Engineer: The target is a DUF1416 domain-containing protein from Actinomycetes, possibly a single domain of it: MTDGCGAPQQTAVAADEDTNGQVVVAGKVTGGDGPLGGAYVRLLNADGEFAGEVQASPEGDFRFYAAPGSWTVRALHRTGNGEASVSAEGPGVHQVAIAVA

The starting design is a 92-residue minibinder: MRVKIIIGKDGKVLEEEVIEVKTNESPVNSFAGIKELPEYFMMINPLEKDENGNLVMTIPFVPRFEVEVSDEEAERVFKRIVERIREWAKSQ

Predicted structure:
Amino acid sequence: MTDGCGAPQQTAVAADEDTNGQVVVAGKVTGGDGPLGGAYVRLLNADGEFAGEVQASPEGDFRFYAAPGSWTVRALHRTGNGEASVSAEGPGVHQVAIAVA
Amino acid sequence: MRVKIIIGKDGKVLEEEVIEVKTNESPVNSFAGIKELPEYFMMINPLEKDENGNLVMTIPFVPRFEVEVSDEEAERVFKRIVERIREWAKSQ
């Protein structure tokens, strides 16, 4: 659903996926009953500024192509929210897990 | 590389702009903090080569479900995003 200007689709990212030199922040959103699909996941930069948002897959997966630096990822769901931070200082996949409580 | 910024809605492109930059780093920090951005989904696509071998980074901005954005508002947000990325590109 990314052809043209549709909403972005999220898929799982393998830890060893070739990112063509890009910095990737990726992970999975979980709740009390396991993977939590459909949560909104926000990317916040080191200054706490909103930098983007995607909707996680039904399996809770999300990915962002970002820049080197410290990032906060915040999951928003009707049952609660959660966040995690990651230092993504170089190319490659930087995995982060977010538990919603 | 080239950064291709697209703003669209209802399955069609409203505006697009291409900015040439001297780096392959994402411009995401250049437009972070624009207060209208939380009304949009955005996913920076992986780098890919076009038919001429140029590296292209495509960045679509699409309104969130249940958010109504007029064409005029989308154009204003698009111009702010493009201005931020152009300014960033000059410093590269």

How does it sit?

Analyst: Its third strand lies against the target, with binder Met42 hydrogen bonded to target Glu53, backbone to backbone. A binder loop covers target Phe50 and Ala51, and binder Arg64 forms a salt bridge with Glu53. All structures and binding changes here are computed predictions rather than measurements.

Engineer: Is K12M+N45T+R64T a tighter or a looser binder than this parent sequence?

Analyst: Far looser, by prediction, with no reliable pose. Binder Lys12 and Asn45 only graze the target, so losing the Arg64 salt bridge is a plausible cause, though that replacement is not isolated.

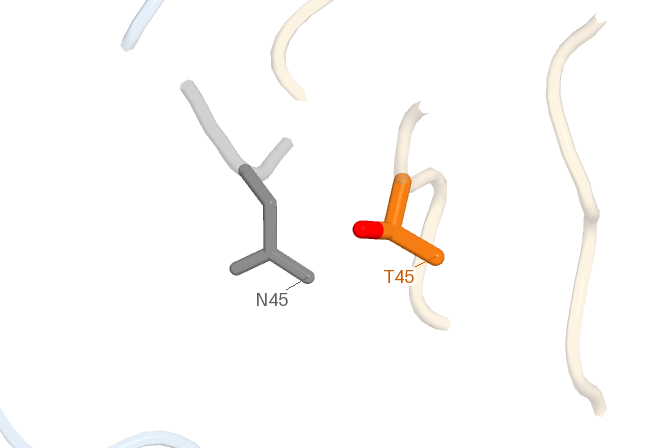
N45T is overlaid on the earlier pose, old side chain gray and new orange, with no target residue (otherwise blue) near enough to draw. Throughout, dashed lines are the polar contacts of just the one model drawn; a bond that most other predictions lack is treated as absent in the text.

Engineer: What verdict would you give F41T+M43Q?

Analyst: Unfavourable; predicted binding falls sharply. In the parent sequence, Phe41 rests on target Tyr40 and Glu53, and Met43 on target Pro8 and Val54. Polar replacements probably weaken that packing, but the variant's placement is uncertain.

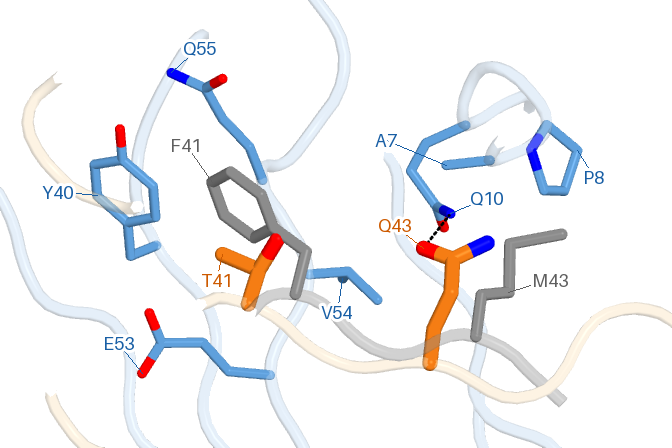
F41T+M43Q is shown with target Pro8, Tyr40, Glu53 and Val54.

Engineer: Is E25Q+N45Y+R64E deleterious to binding?

Analyst: Yes, severely in the model, which finds no dependable pose. Binder Glu64 would put a negative charge where arginine pairs with target Glu53. Repulsion may contribute, as may disturbing binder Glu25, which lies against target Ala67 and Pro68.

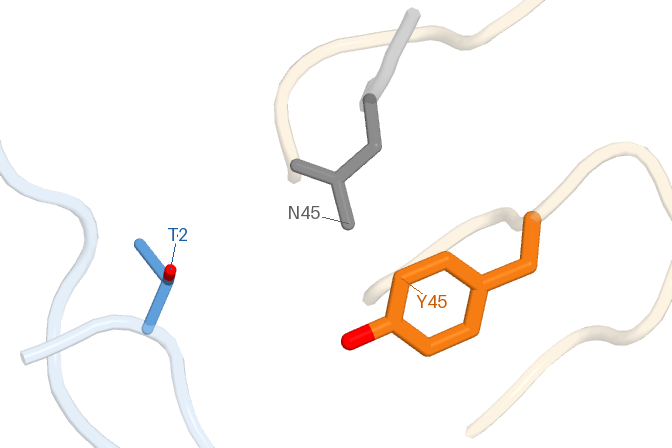
N45Y is overlaid on the earlier pose near target Thr2.

Engineer: Does N29V+A32W+M43F bind more tightly or more loosely?

Analyst: Much more loosely, the prediction says, and its position is unresolved. Binder Ala32 fits against target Ala51, and binder Met43 against target Pro8 and Val54. Rigid aromatic rings may crowd those sites.

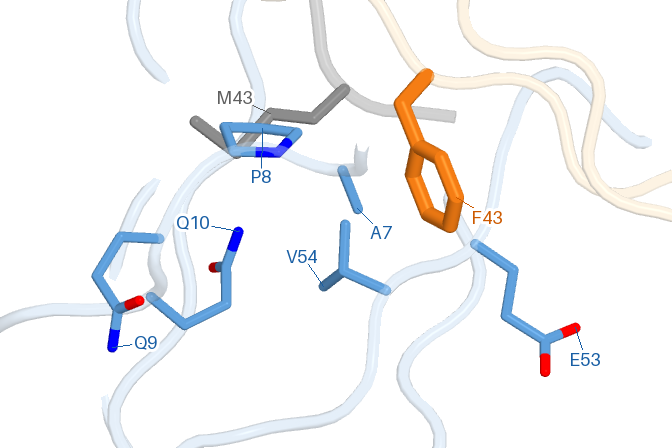
M43F is shown with target Pro8, Glu53 and Val54.

Engineer: How would you judge G33D+N45F+R64N?

Analyst: Unfavourably; computed binding drops steeply, without a settled pose. The salt-bridging arginine goes, as does binder Gly33, whose backbone bonds to that of target Phe50. Aspartate may resist a loop shape that glycine allows.

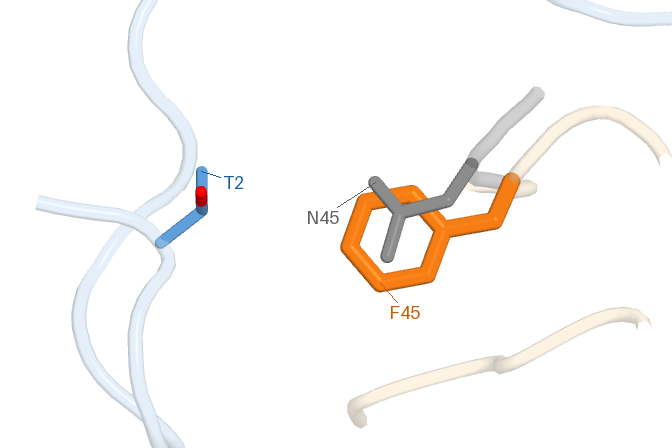
N45F is overlaid on the earlier pose near target Thr2.

Engineer: Does A32M+V62I harm binding?

Analyst: Yes, the predicted loss is large. Both replacements add bulk at existing contacts, binder Ala32 with target Ala51 and binder Val62 with target Gly6. Crowding is possible, but there is no trustworthy pose to confirm it.

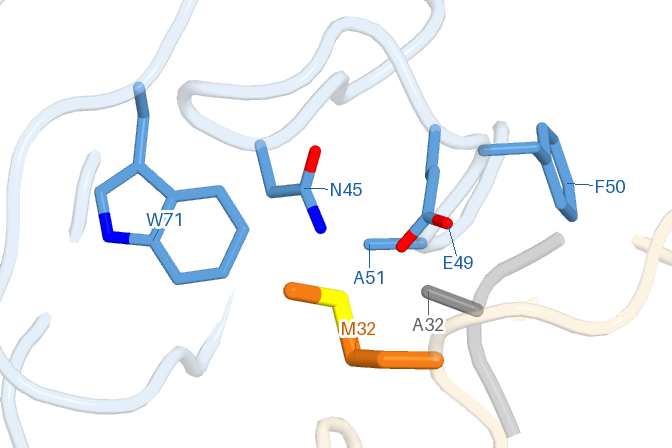
A32M is shown with target Asn45, Glu49, Phe50 and Ala51.

Engineer: Is K12V+A32N+Y40N tighter or looser than the parent sequence?

Analyst: Far looser as modelled, with no clear placement, so the starting design stays. Binder Lys12 and Tyr40 hardly reach the target. Putting polar asparagine against target Ala51 could be costly, although the other replacements may matter too.

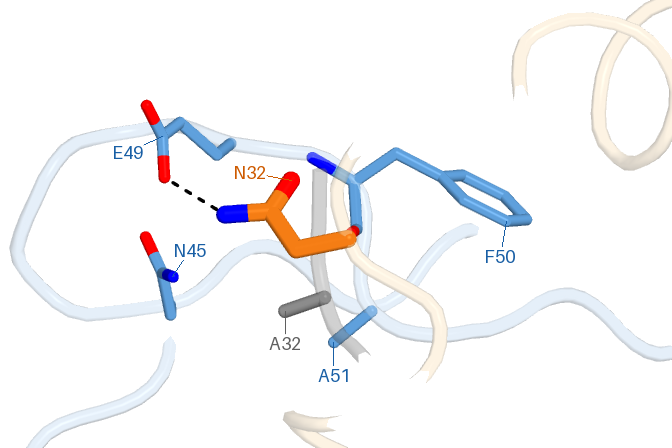
A32N is shown with target Asn45, Glu49, Phe50 and Ala51.

Engineer: What is the verdict on P46Y+V62W+E75K?

Analyst: Favourable; predicted binding goes up, and this becomes the parent sequence. Where binder Pro46 met target Tyr65, the tyrosine lies along target Gly6, Ala7 and Pro8, hydrogen bonding to the Gly6 backbone. Binder position 62 moves from target Gly6 to Gly4 and Cys5, while position 75, on the helix, has no lasting contact. Broad rings may suit this loop, whose small residues leave its backbone accessible. The pose also shifts: binder Pro38 gains a backbone hydrogen bond to target Arg42, and binder Met42 loses its bond to target Glu53.

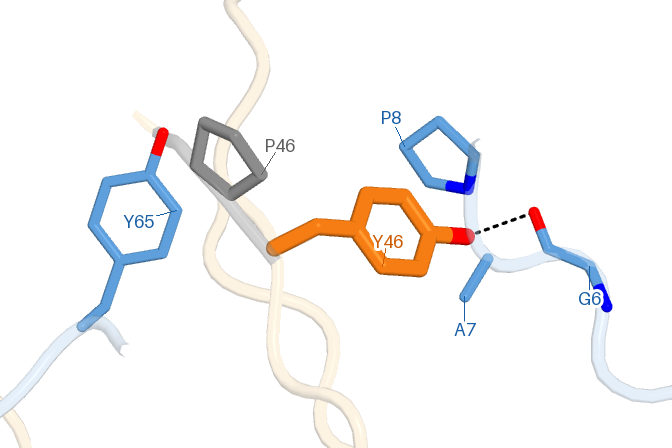
P46Y is shown with target Gly6, Ala7, Pro8 and Tyr65, the old binder overlaid on the new pose.

Engineer: Is I44Q+P60I deleterious?

Analyst: No, it is predicted to be strongly advantageous, and both replacements carry forward. Binder Ile44 touched target Ala7 and Val54; glutamine keeps the Val54 contact and hydrogen bonds to the target's Pro8 backbone. Binder Ile60 covers target Cys5 and Ala7, where proline reached only Cys5. Binder Ser26 also gains a bond to the target's Tyr65 backbone. The added bonding and packing probably share the credit.

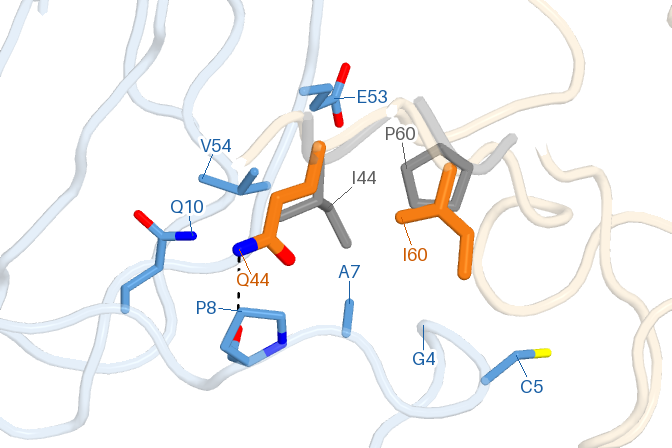
I44Q+P60I is shown with target Cys5, Ala7, Pro8 and Val54.

Engineer: Does V28L+E39H+L55Y tighten or loosen binding?

Analyst: It tightens predicted binding and becomes the parent sequence. The replaced residues explain little: binder Leu28 only brushes target Ala51, Ala66 and Trp71, where valine sat snugly. Binder His39 has no stable contact, and Tyr55 meets target Asn20 as leucine did. The benefit may be indirect, since binder Asn24 gains hydrogen bonds to target Gln22 and the Asn20 backbone.

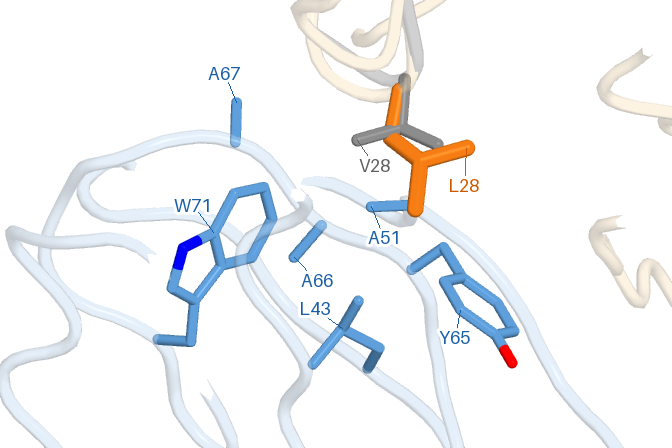
V28L is shown with target Leu43, Ala51, Tyr65, Ala66 and Trp71.

Engineer: What verdict does F41I+Q44N+Y55L get?

Analyst: Unfavourable; modelled binding goes far down. The shorter binder Asn44 bonds to the backbone of target Tyr65 instead of Pro8, the pose shifts, and binder Asn24 loses both new bonds. Binder Ile41 gains packing against target Tyr40, Glu53 and Val54, apparently without making up the difference.

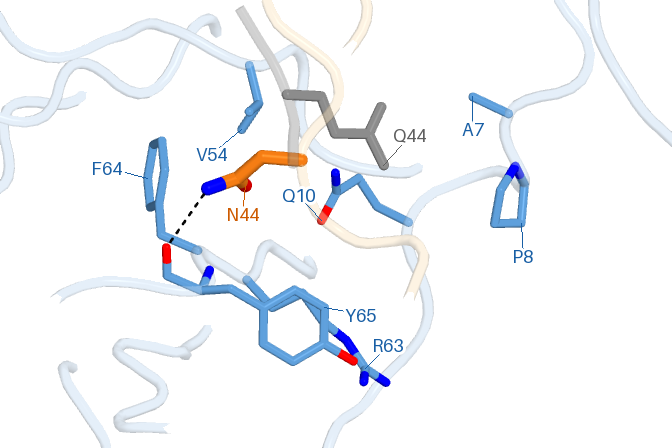
Q44N is shown with target Pro8, Val54 and Tyr65.

Engineer: Is N24H+S26T+L47R damaging?

Analyst: Yes, heavily, by prediction. Binder His24 keeps the bond to target Asn20 but loses those to Gln22, while binder Thr26 keeps its bond to target Tyr65 but leaves Ala66. Binder Arg47 adds bonds to the backbone of target Asp18 and Thr19. New hydrogen bonds, it seems, need not repay the contacts given up.

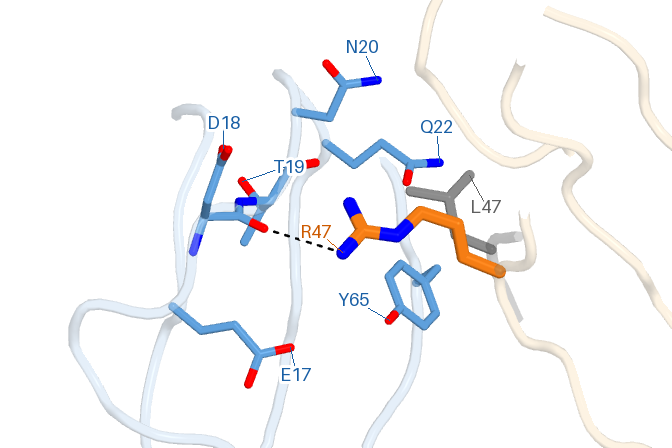
L47R is shown with target Asp18, Thr19, Gln22 and Tyr65.

Engineer: Is A32L+L37A+I60M a tighter or a looser binder?

Analyst: Much looser in the model. Binder Ala37 lacks leucine's reach to target Phe50, binder Met60 trades target Cys5 for Pro8, and binder position 32 moves from target Glu49 to Asn45. Binder Asn24 loses bonds too. Uncovering the Phe50 ring is one likely cost.

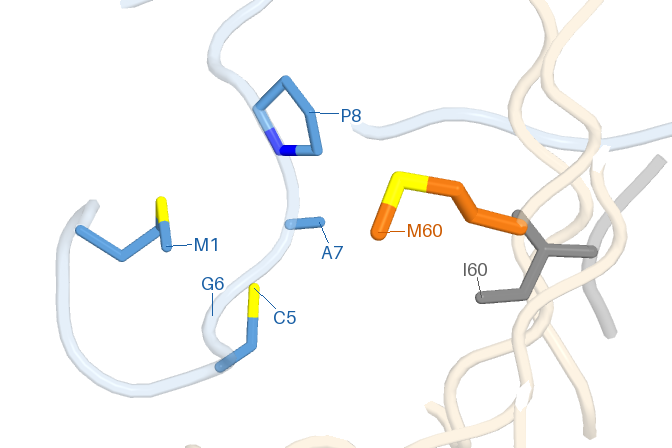
I60M is shown with target Cys5, Ala7 and Pro8.

Engineer: How do you rate E25L+F31L+L37Q?

Analyst: Unfavourable; expected binding falls a long way. Binder Leu25 keeps target Pro68 but loses Ala67, binder Leu31 gives up target Ala51, and binder Gln37 merely skims target Phe50. Thinner packing along the loop, together with lost bonds from binder Asn24, could account for this round.

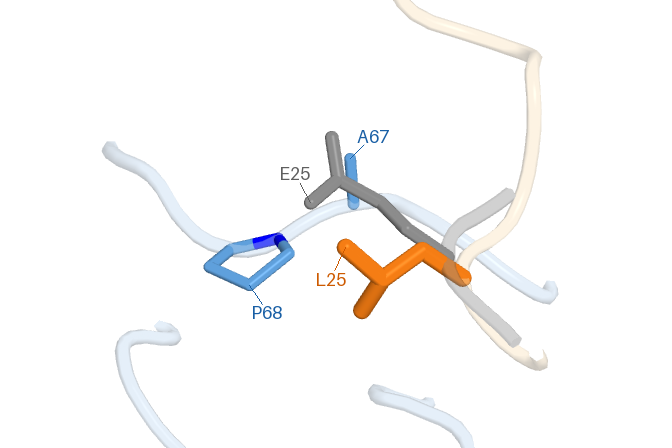
E25L is shown with target Ala67 and Pro68.

Engineer: Is Q44R+W62A deleterious?

Analyst: Yes, predicted binding declines. Binder Arg44 forms a salt bridge with target Asp3 but abandons the Pro8 bond and Val54 contact, which may be a poor exchange. Binder Trp62 by now only grazes target Glu53, and alanine makes no steady contact, but its part cannot be separated.

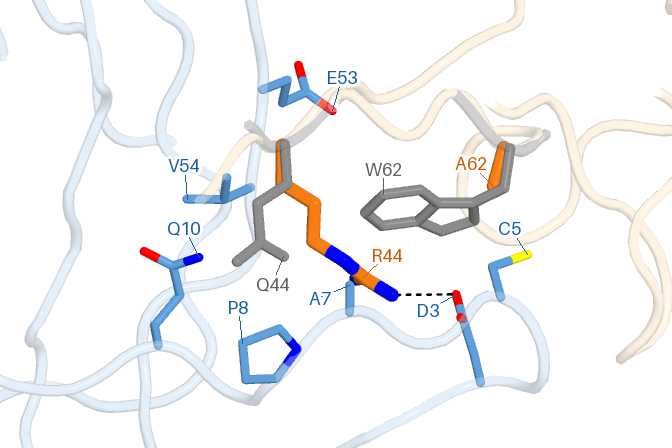
Q44R+W62A is shown with target Asp3, Pro8, Glu53 and Val54.

Engineer: Does L37Y+P38F+I60Y come out tighter or looser?

Analyst: Looser, as computed. Binder Tyr37 and Tyr60 add hydrogen bonds to the backbone of target Ala51 and Gly6, respectively. However, binder Phe38 lacks proline's backbone bond to target Arg42, binder Tyr60 leaves target Cys5, and packing around target Phe50 rearranges. Those changes may outweigh the additions.

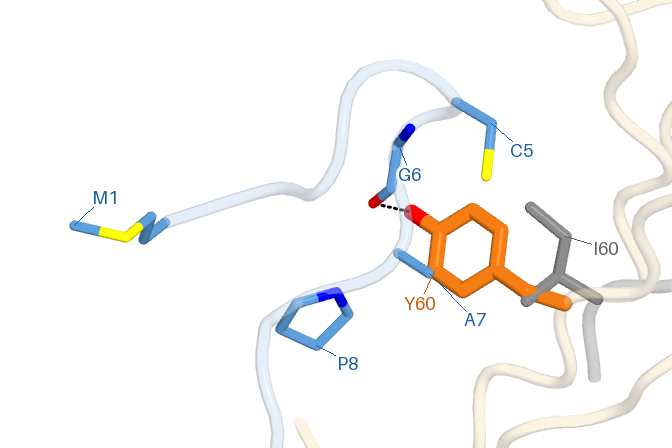
I60Y is shown with target Cys5, Gly6, Ala7 and Pro8.

Engineer: Which design is best overall?

Analyst: The one carrying V28L+E39H+I44Q+P46Y+L55Y+P60I+V62W+E75K, which has a confidently modelled interface and is predicted to bind far better than the start: MRVKIIIGKDGKVLEEEVIEVKTNESPLNSFAGIKELPHYFMMQNYLEKDENGNYVMTIIFWPRFEVEVSDEEAKRVFKRIVERIREWAKSQ

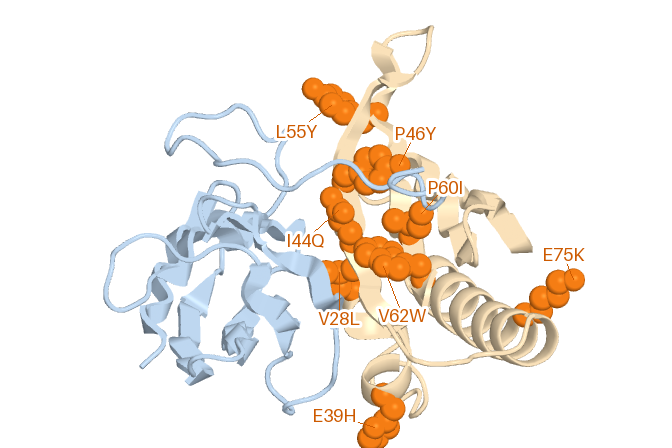
The whole final complex shows the target in pale blue and the binder in pale orange, with changed side chains as orange spheres.

Engineer: What does this target want from a binder?

Analyst: The predictions favour covering the target's Cys5 to Pro8 loop with an aromatic ring at binder position 46 and a branched hydrophobic side chain at 60. At binder 44 they favour glutamine, a neutral amide long enough to reach the Pro8 backbone. They also favour binder Asn24 bonding to target Asn20 and Gln22, binder Leu37 and Pro38 against target Phe50, methionines at binder 42 and 43 along the target's strand, and a positive Arg64 facing target Glu53.

They disfavour variants that remove that arginine, enlarge binder Ala32, shorten or charge Gln44, or replace Leu37 with something small or more polar. These replacements all come in groups, so each preference is an inference, but extra hydrogen bonds repeatedly fail to raise predicted binding when established contacts are lost.